Replacements in a minibinder against an Oxalobacteraceae lysozyme

The target is a lysozyme from Oxalobacteraceae.

Target sequence: MAIDNVKQRLAAAGLAAALPLIVAFEGTFYAAYLDPVRIPTICRGHTGGVQLGQVATPEQCDDYTLQDLVKAKETIDSCMHTPLNDNQRAAFASFVFNVGHGKAGVKDGFCVLKSGRPSTMVTMLNASNIAGACNQLPLWNTAEGKVYPGLTKRRAAERELCLKAPT

Starting binder sequence: MSREEEMEELKREFEEAVRSGDKERFIYVLARVINFVKKALLDDDHELALQMLEAILEIAPDNETMGRLAEAAYESFEEQIRAQ

Computed backbone of the complex, before any changes:
């Protein structure tokens, strides 16, 4: 994949505003580490093909972030059909970058909950209730059953972007 | 074990990895330091996160690839705190 192609698609999709959120709330770690469920992770939360002992350059980290944001947009498009402005798209892409699609029986996510039902957020989006969906973001502030202040801050920043008037 | 006790253990392991010159051990311990820092940020404990990062910068070897990795992680993490 050429970096220019990913950048072109991000620009065309209006995802530029997601980058500051990713940098602010993921950080950047140039050496691979294990996340809490022991998945090898690098850079800004990138997984897949990562091995302990791997190191990355800043350019490689930017490439991973661009790939993962494109994947986040593809996830959104797979389960939600309502047109979004750039701020709304970037906010939900930042959320999906962090939380993912979801998987029935396994974990809650943007498209599907552990229960197998759609998330309330995506249900509201598909009913064209975009402001209601933005207001669902603060509810996603737990990991492993515990509320985390860092997630609360992150979701508040995503909600702020989601509700921000288009420029 | 308290987060402070965990930090002191990680500092000792990082010192040992640097002293040994073992690159694989250094990278593995640095990965564990990153996990500690991310957990501290998740708890909004910026002071603990910065203490851990400052400690590894003081220990990390100068003018080597491993020292540059520690510096880059610190800079990116410091930027993360400022952006919040």
């Amino acid at each position: 994949m050429a970096i220019d192609n990913v950048k072109q698609r991000l620009a065309a999709a209006g995802l530029a505003a997601a980058l500051p959120l990713i940098v602010a709330f993921e950080g950047t770690f140039y050496a691979a580490y294990l996340d809490p469920v022991r998945i090898p992770t690098i850079c800004r939360g990138h997984t897949g093909g990562v091995q302990l002992g791997q190191v990355a350059t800043p350019e490689q980290c930017d490439d991973y972030t661009l790939q993962d944001l494109v994947k986040a947009k593809e996830t959104i498009d797979s389960c939600m059909h309502t047109p979004l402005n750039d701020n709304q798209r970037a906010a939900f892409a930042s959320f999906v970058f962090n939380v993912g699609h979801g998987k029935a029986g396994v974990k809650d996510g943007f498209c599907v909950l552990k229960s197998g039902r759609p998330s309330t957020m995506v249900t509201m989006l598909n009913a064209s209730n975009i402001a209601g969906a933005c207001n669902q973001l603060p509810l996603w502030n737990t990991a492993e059953g515990k509320v985390y202040p860092g997630l609360t801050k992150r979701r508040a920043a995503e909600r702020e972007l989601c509700l921000k008037a288009p420029t | 074990m308290s987060r402070e006790e965990e930090m002191e253990e990680l500092k000792r392991e990082f010192e040992e990895a640097v002293r040994s010159g073992d690159k694989e051990r250094f990278i593995y311990v640095l990965a564990r330091v990153i996990n500690f820092v991310k957990k501290a940020l998740l708890d909004d404990d910026h002071e603990l996160a910065l203490q851990m990062l400052e400690a590894i910068l003081e220990i990390a070897p100068d003018n080597e690839t491993m020292g540059r990795l520690a510096e880059a992680a610190y800079e990116s993490f410091e930027e993360q705190i400022r952006a919040q």

All structures and binding outcomes described here come from computation, and none has been measured.

1. The first parent is the starting binder, and the first candidate carries K38->L in helix 2. The parent cannot be placed reliably on the target, so K38 has no assignable partners. The variant is predicted to bind less avidly than the parent and is dropped. Its placement is also uncertain, leaving no contacts to explain the cost of exchanging a charged amine for a hydrocarbon.

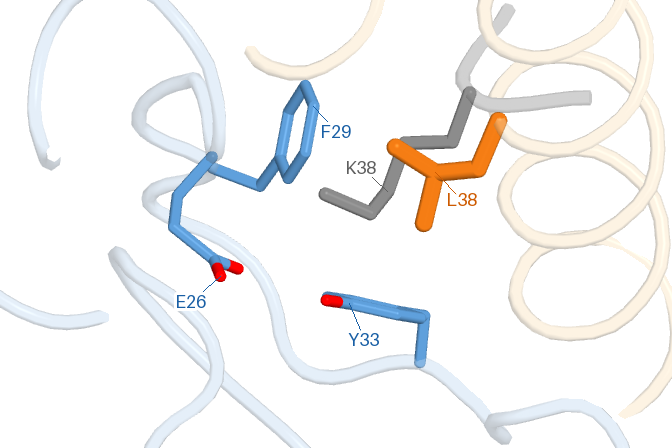
K38->L beside target E26, F29 and Y33, with the old side chain in gray, the new one in orange and target residues in blue. Only one of the repeated predictions is pictured each time, with dashes for its possible hydrogen bonds; the text goes by what most predictions agree on, which may be fewer bonds.

2. A31->D puts a carboxylate on helix 2 in place of an alanine with no defined contacts. With this replacement applied, predicted binding is reduced, and the parent stays. No dependable binding mode emerges. Aspartate is a poor helix former and costly to bury, and either property could contribute.

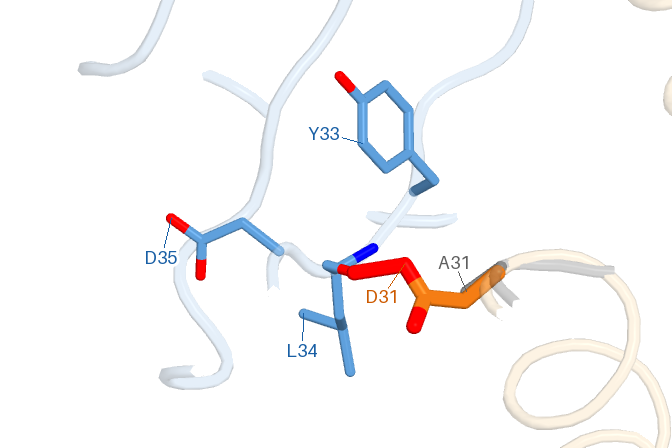
A31->D near target Y33, L34 and D35, with the two binders superimposed.

3. I34->M + K38->V changes residues one turn apart on helix 2, neither with established partners. With both installed, the candidate is expected to prove an inferior binder, and it is set aside. Its position on the target remains unresolved, and the loss cannot be assigned to either replacement alone.

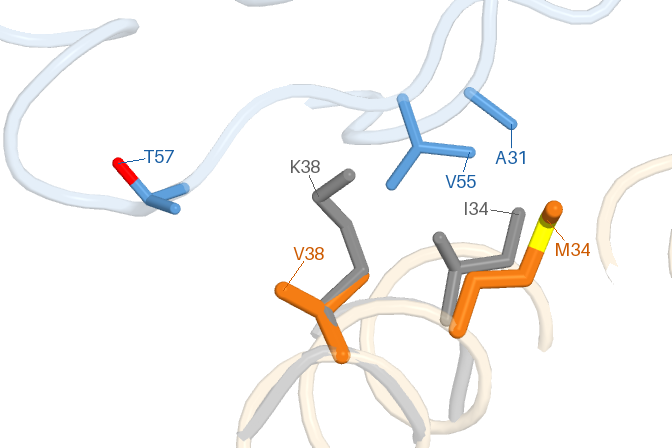
I34->M + K38->V near target A31, V55 and T57, with the two binders superimposed.

4. D43->Y replaces an acidic helix 2 residue whose surroundings in the complex are undefined. The computed outcome for engagement of the target is essentially no change, so D43 is retained. The new tyrosine does rest against target Y148, but this aromatic pairing apparently adds little by itself.

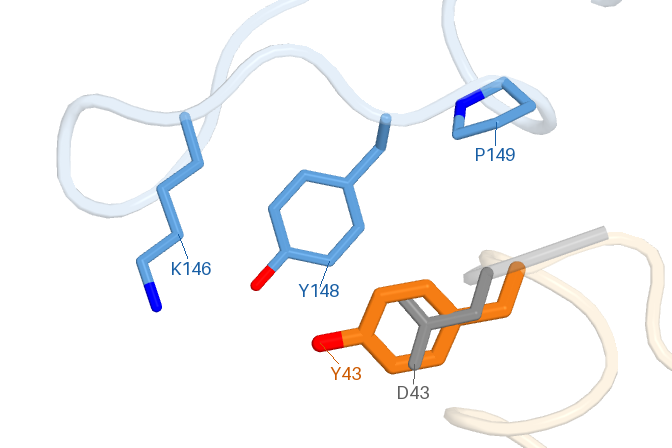
D43->Y with target K146, Y148 and P149.

5. A31->V + Q80->Y enlarges one side chain in helix 2 and another in helix 4, again at sites without assignable contacts. With this pair in place, the binder is modelled to bind as before, and neither replacement is kept. The complex is still poorly defined. Both changes could be neutral, or their effects could cancel.

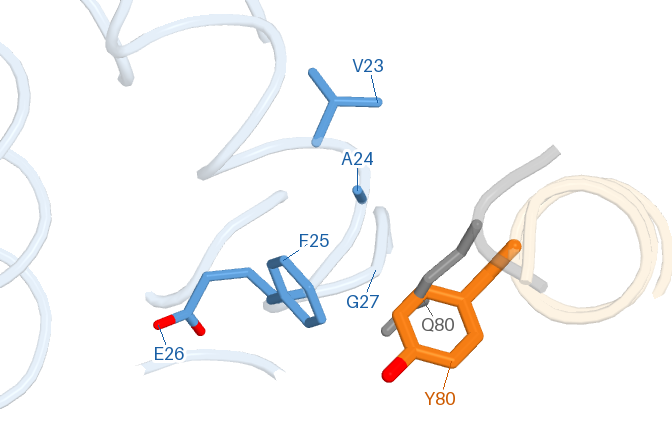
The Q80->Y replacement with target V23, A24, F25, E26 and G27.

6. N35->L exchanges a polar helix 2 residue, with no identifiable partner, for a hydrophobic one. The variant is predicted to bind more avidly than the parent and takes its place. The binder now has a defined position, with its L35 lying against target L34, D35 and P36. Leucine probably suits the nonpolar leucine and proline surfaces there, and it also favors a helix more than asparagine does.

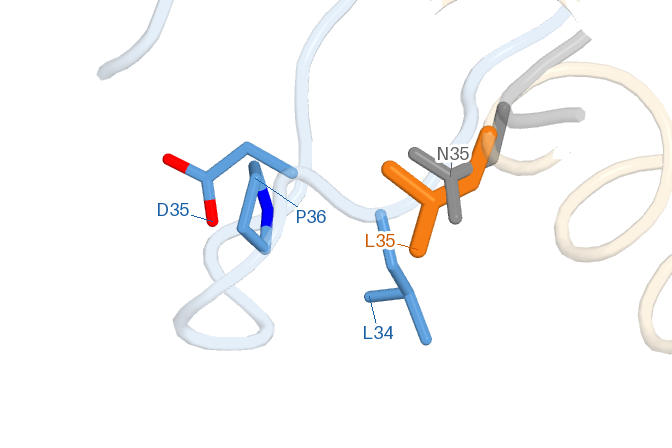
N35->L with target L34, D35 and P36.

7. K38->E reverses the charge of a helix 2 lysine that, in the new parent, hydrogen bonds to the backbone of target E26 and lies along F29 and Y33. With this replacement applied, predicted binding is sharply reduced, and it is rejected. The candidate can no longer be placed reliably. Glutamate cannot donate the hydrogen bond and may be repelled by target E26. The leucine and valine tried earlier also lack a donor, consistent with a need for the lysine amine.

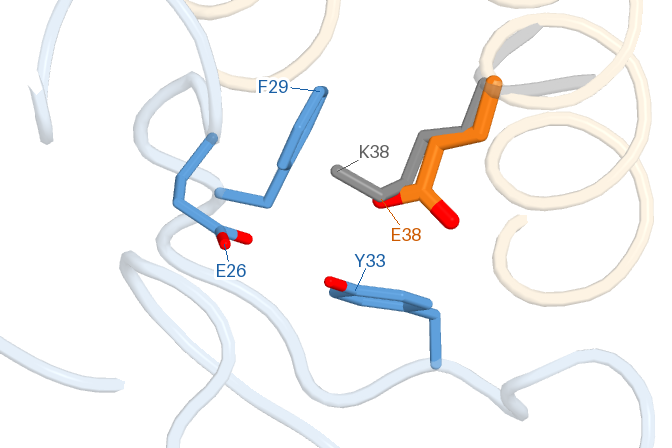
K38->E with target E26, F29 and Y33, the two binders superimposed.

8. D44->E lengthens a binder loop residue that contacts target P149 and forms a salt bridge with K153. With it installed, the candidate is expected to prove an equivalent binder, and the parent is unchanged. E44 keeps both interactions, presumably because the charge is conserved. Contacts shift elsewhere without net benefit: binder K38, for example, gains a hydrogen bond to target Y33, while binder Q84 loses one to the backbone of target A24.

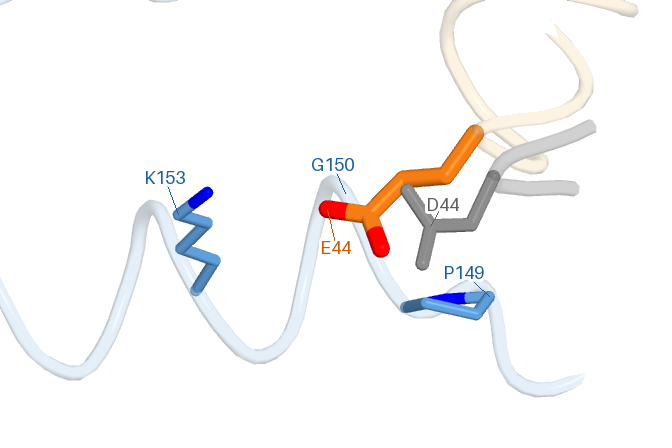
D44->E with target P149, G150 and K153.

9. A73->Q alters a helix 4 alanine that makes no persistent contact with the target. The computed outcome for engagement is an improvement, and the candidate becomes the parent. Q73 hydrogen bonds to the backbone of target T28 and Y30 and rests on F29. The longer side chain seems to bring its amide within reach of exposed main-chain groups in this loop. Binder V37 and L69 also gain contact with target F29 and Y30, respectively, although binder D43 loses a salt bridge to target K146.

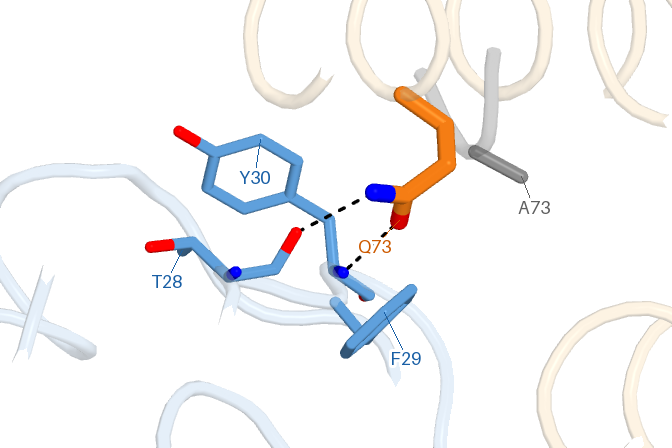
A73->Q with target T28, F29 and Y30.

10. L30->H replaces a helix 2 leucine that sits against target A31. With histidine in place, the binder is modelled to bind more loosely, so leucine stays. H30 only grazes target A31, and binder L69 loses contact with target Y30. A flat, polar ring is probably a poorer match than leucine for this small nonpolar surface.

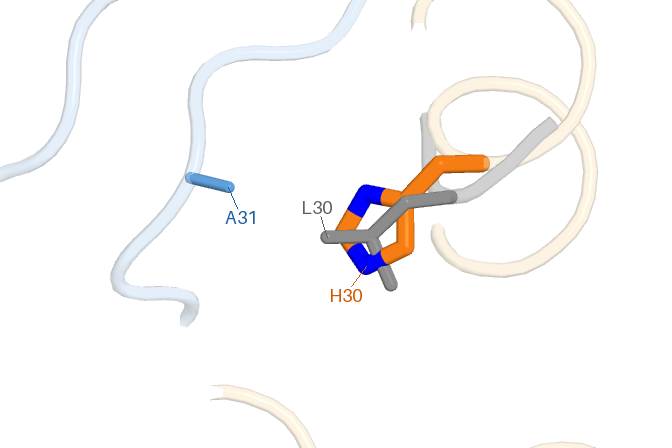
L30->H with target A31.

11. L35->K introduces a charge at the helix 2 leucine, which in this parent contacts target P36. The variant is predicted to bind less avidly than the parent and is not retained. K35 leaves the proline and merely brushes target L34. Since leucine also does better than the original asparagine, the position appears to favor a nonpolar side chain.

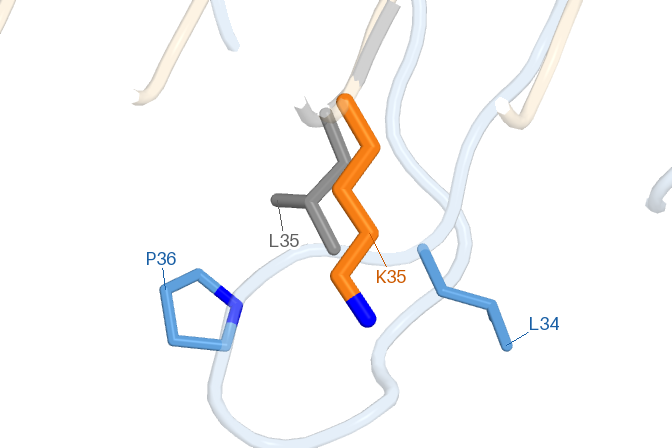
L35->K with target L34 and P36.

12. A31->Y places a large ring on helix 2 where alanine lies against target Y33. With this replacement applied, predicted binding is greatly reduced, and the parent stands. Y31 contacts target Y33 and L34 and hydrogen bonds to the L34 backbone. However, binder I27 and L35 part from target G53 and P36, and binder K38 loses its hydrogen bond to target E26. The ring probably displaces the helix, at a cost that its own contacts do not repay.

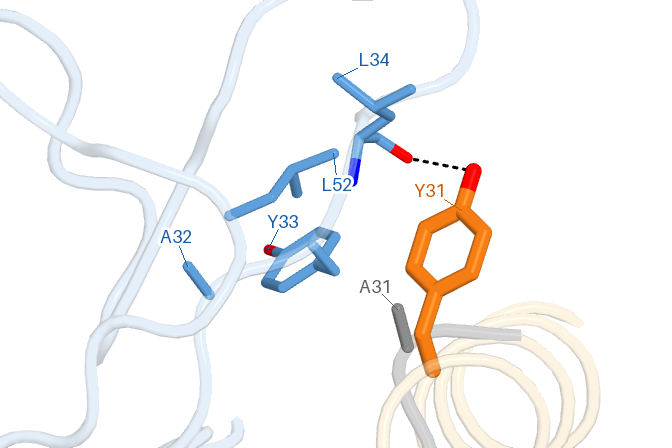
A31->Y with target A32, Y33, L34 and L52.

13. D44->E is tested again, now in the parent containing Q73, where the loop aspartate still contacts target P149 and pairs with K153. With it installed, the candidate is expected to prove an inferior binder, and it is discarded. E44 keeps both partners and adds target G150, so local contacts do not explain the decline. Binder L35 and V37 lose contact with target P36 and F29, suggesting a small shift that this parent tolerates less well than the earlier one.

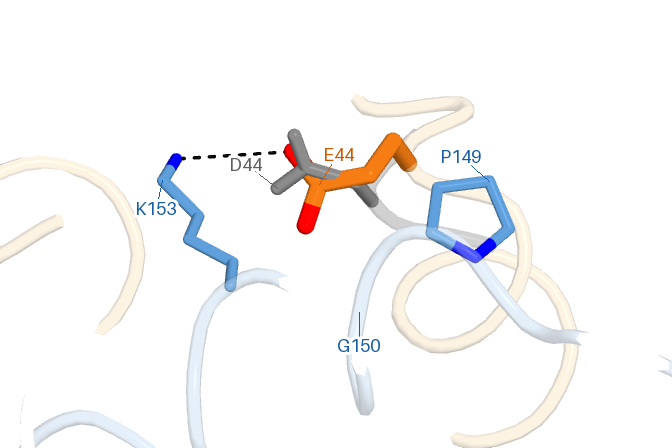
D44->E in the Q73 background, with target P149, G150 and K153.

14. I34->W + S76->G changes a helix 2 isoleucine touching target F29, A31 and Y33, and a helix 4 serine touching target Y30. The computed outcome for engagement is an improvement, and both replacements pass into the parent. W34 lies against target T28, F29 and Y33, while G76 makes no lasting contact. Binder L30 and A31 now reach target F29 and binder I27 moves from target G53 to A31, while the L35 and V37 contacts seen in the parent drop out. The broad indole may suit this aromatic patch, and glycine may make room, but neither is tested alone.

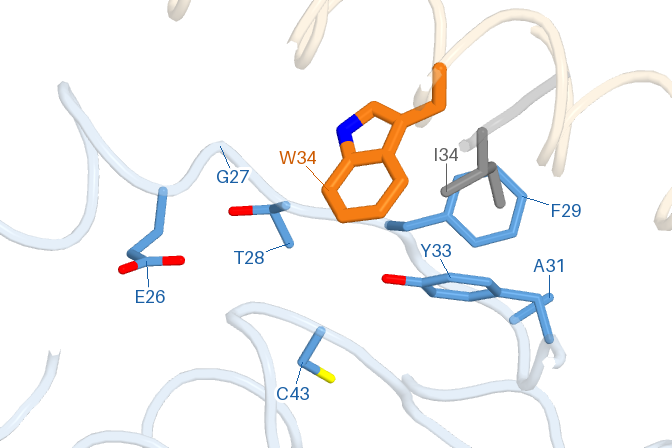
The I34->W replacement with target G27, T28, F29, A31 and Y33.

15. E75->K reverses the charge of a helix 4 residue that has no regular partner on the target. With lysine in place, the binder is modelled to bind far more loosely, so E75 is kept. K75 also stays clear of the target, yet binder I27 loses contact with target A31 and the backbone of binder Q84 loses a hydrogen bond to target K153. These changes do not readily explain so large an effect. Altered electrostatics, within the binder or at long range, are one possibility.

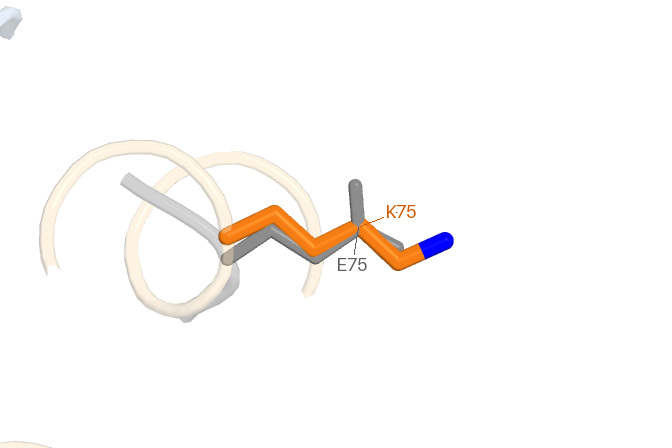
E75->K, with no target residue near enough to be drawn.

16. Q80->F replaces a helix 4 glutamine that contacts target G27. The variant is predicted to bind much more avidly than the parent and succeeds it. F80 spreads across target A24, F25, E26 and G27, where a helix gives way to a loop. The small alanine and glycine probably let the ring approach closely and bury nonpolar surface. Tyrosine brings no gain here in candidate 5, but that test includes a second replacement and a parent with no settled binding mode.

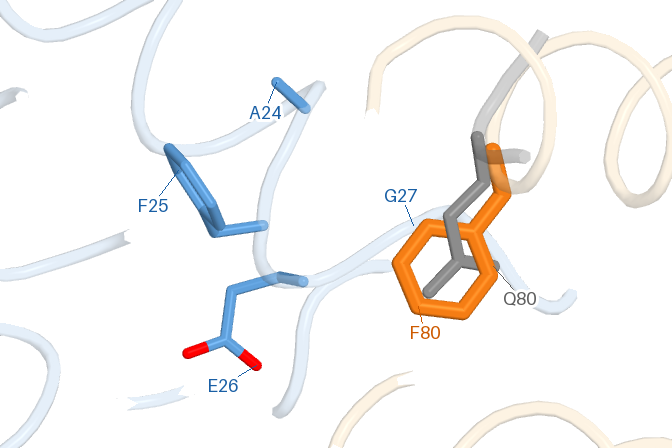
Q80->F with target A24, F25, E26 and G27.

17. D43->E lengthens a helix 2 aspartate that only skims target K146, Y148 and P149. With this replacement applied, predicted binding is roughly maintained, and the parent is retained. E43 forms a salt bridge with target K146 and contacts Y148, while binder W34 loses a hydrogen bond to target Y33. As with tyrosine at this position, added contact yields no net gain, perhaps because the site is peripheral.

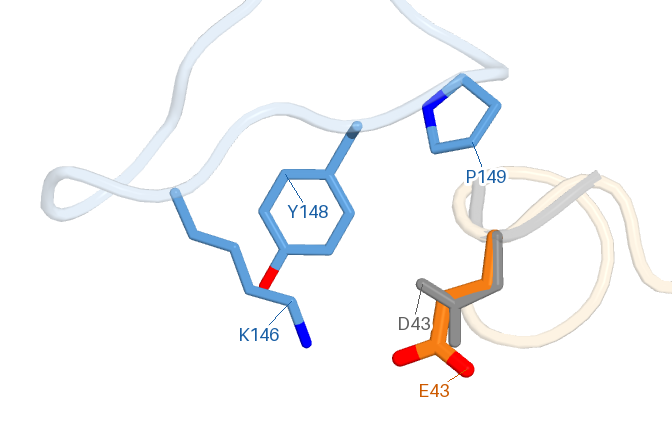
D43->E with target K146, Y148 and P149.

The best design overall is candidate 16, which carries I34->W + N35->L + A73->Q + S76->G + Q80->F. It is predicted to bind far better than the starting binder, through a confidently modelled interface.

Final binder sequence: MSREEEMEELKREFEEAVRSGDKERFIYVLARVWLFVKKALLDDDHELALQMLEAILEIAPDNETMGRLAEAQYEGFEEFIRAQ

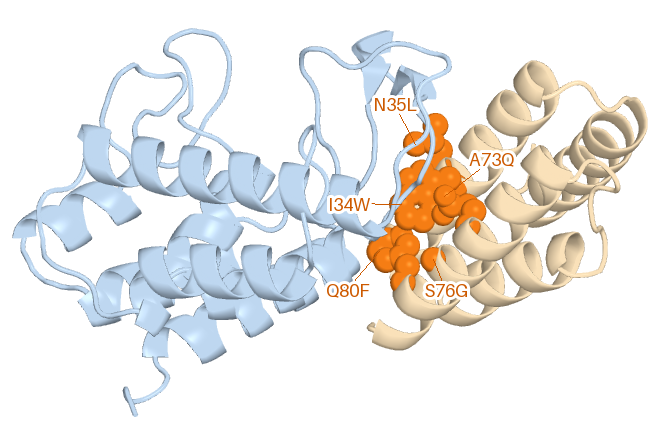
The final complex, with the target in pale blue, the binder in pale orange and side chains that differ from the start as orange spheres.

The predictions favor a binder that covers the target segment from A24 to P36 with nonpolar side chains from helices 2 and 4. On the binder, this means phenylalanine at 80 over target A24 to G27, leucine at 35 against target Y33 and P36, and leucine at 30 and a small residue at 31 beside target F29. Tryptophan at 34, on target F29 and Y33, is supported only together with glycine at 76.

The favored polar groups have specific partners. Binder K38 bonds to the backbone of target E26 and pairs with its carboxylate, and binder Q73 bonds to the backbone of target T28 and Y30. At a second patch, binder L42 meets target Y148 and L151, though it is never varied, and binder D44 pairs with target K153, with aspartate a safer choice than glutamate.

The predictions argue against removing the binder's lysine at 38, placing tyrosine or aspartate at 31, using histidine at 30 or lysine at 35, and reversing the charge at 75. Extra contacts from position 43 bring no computed benefit.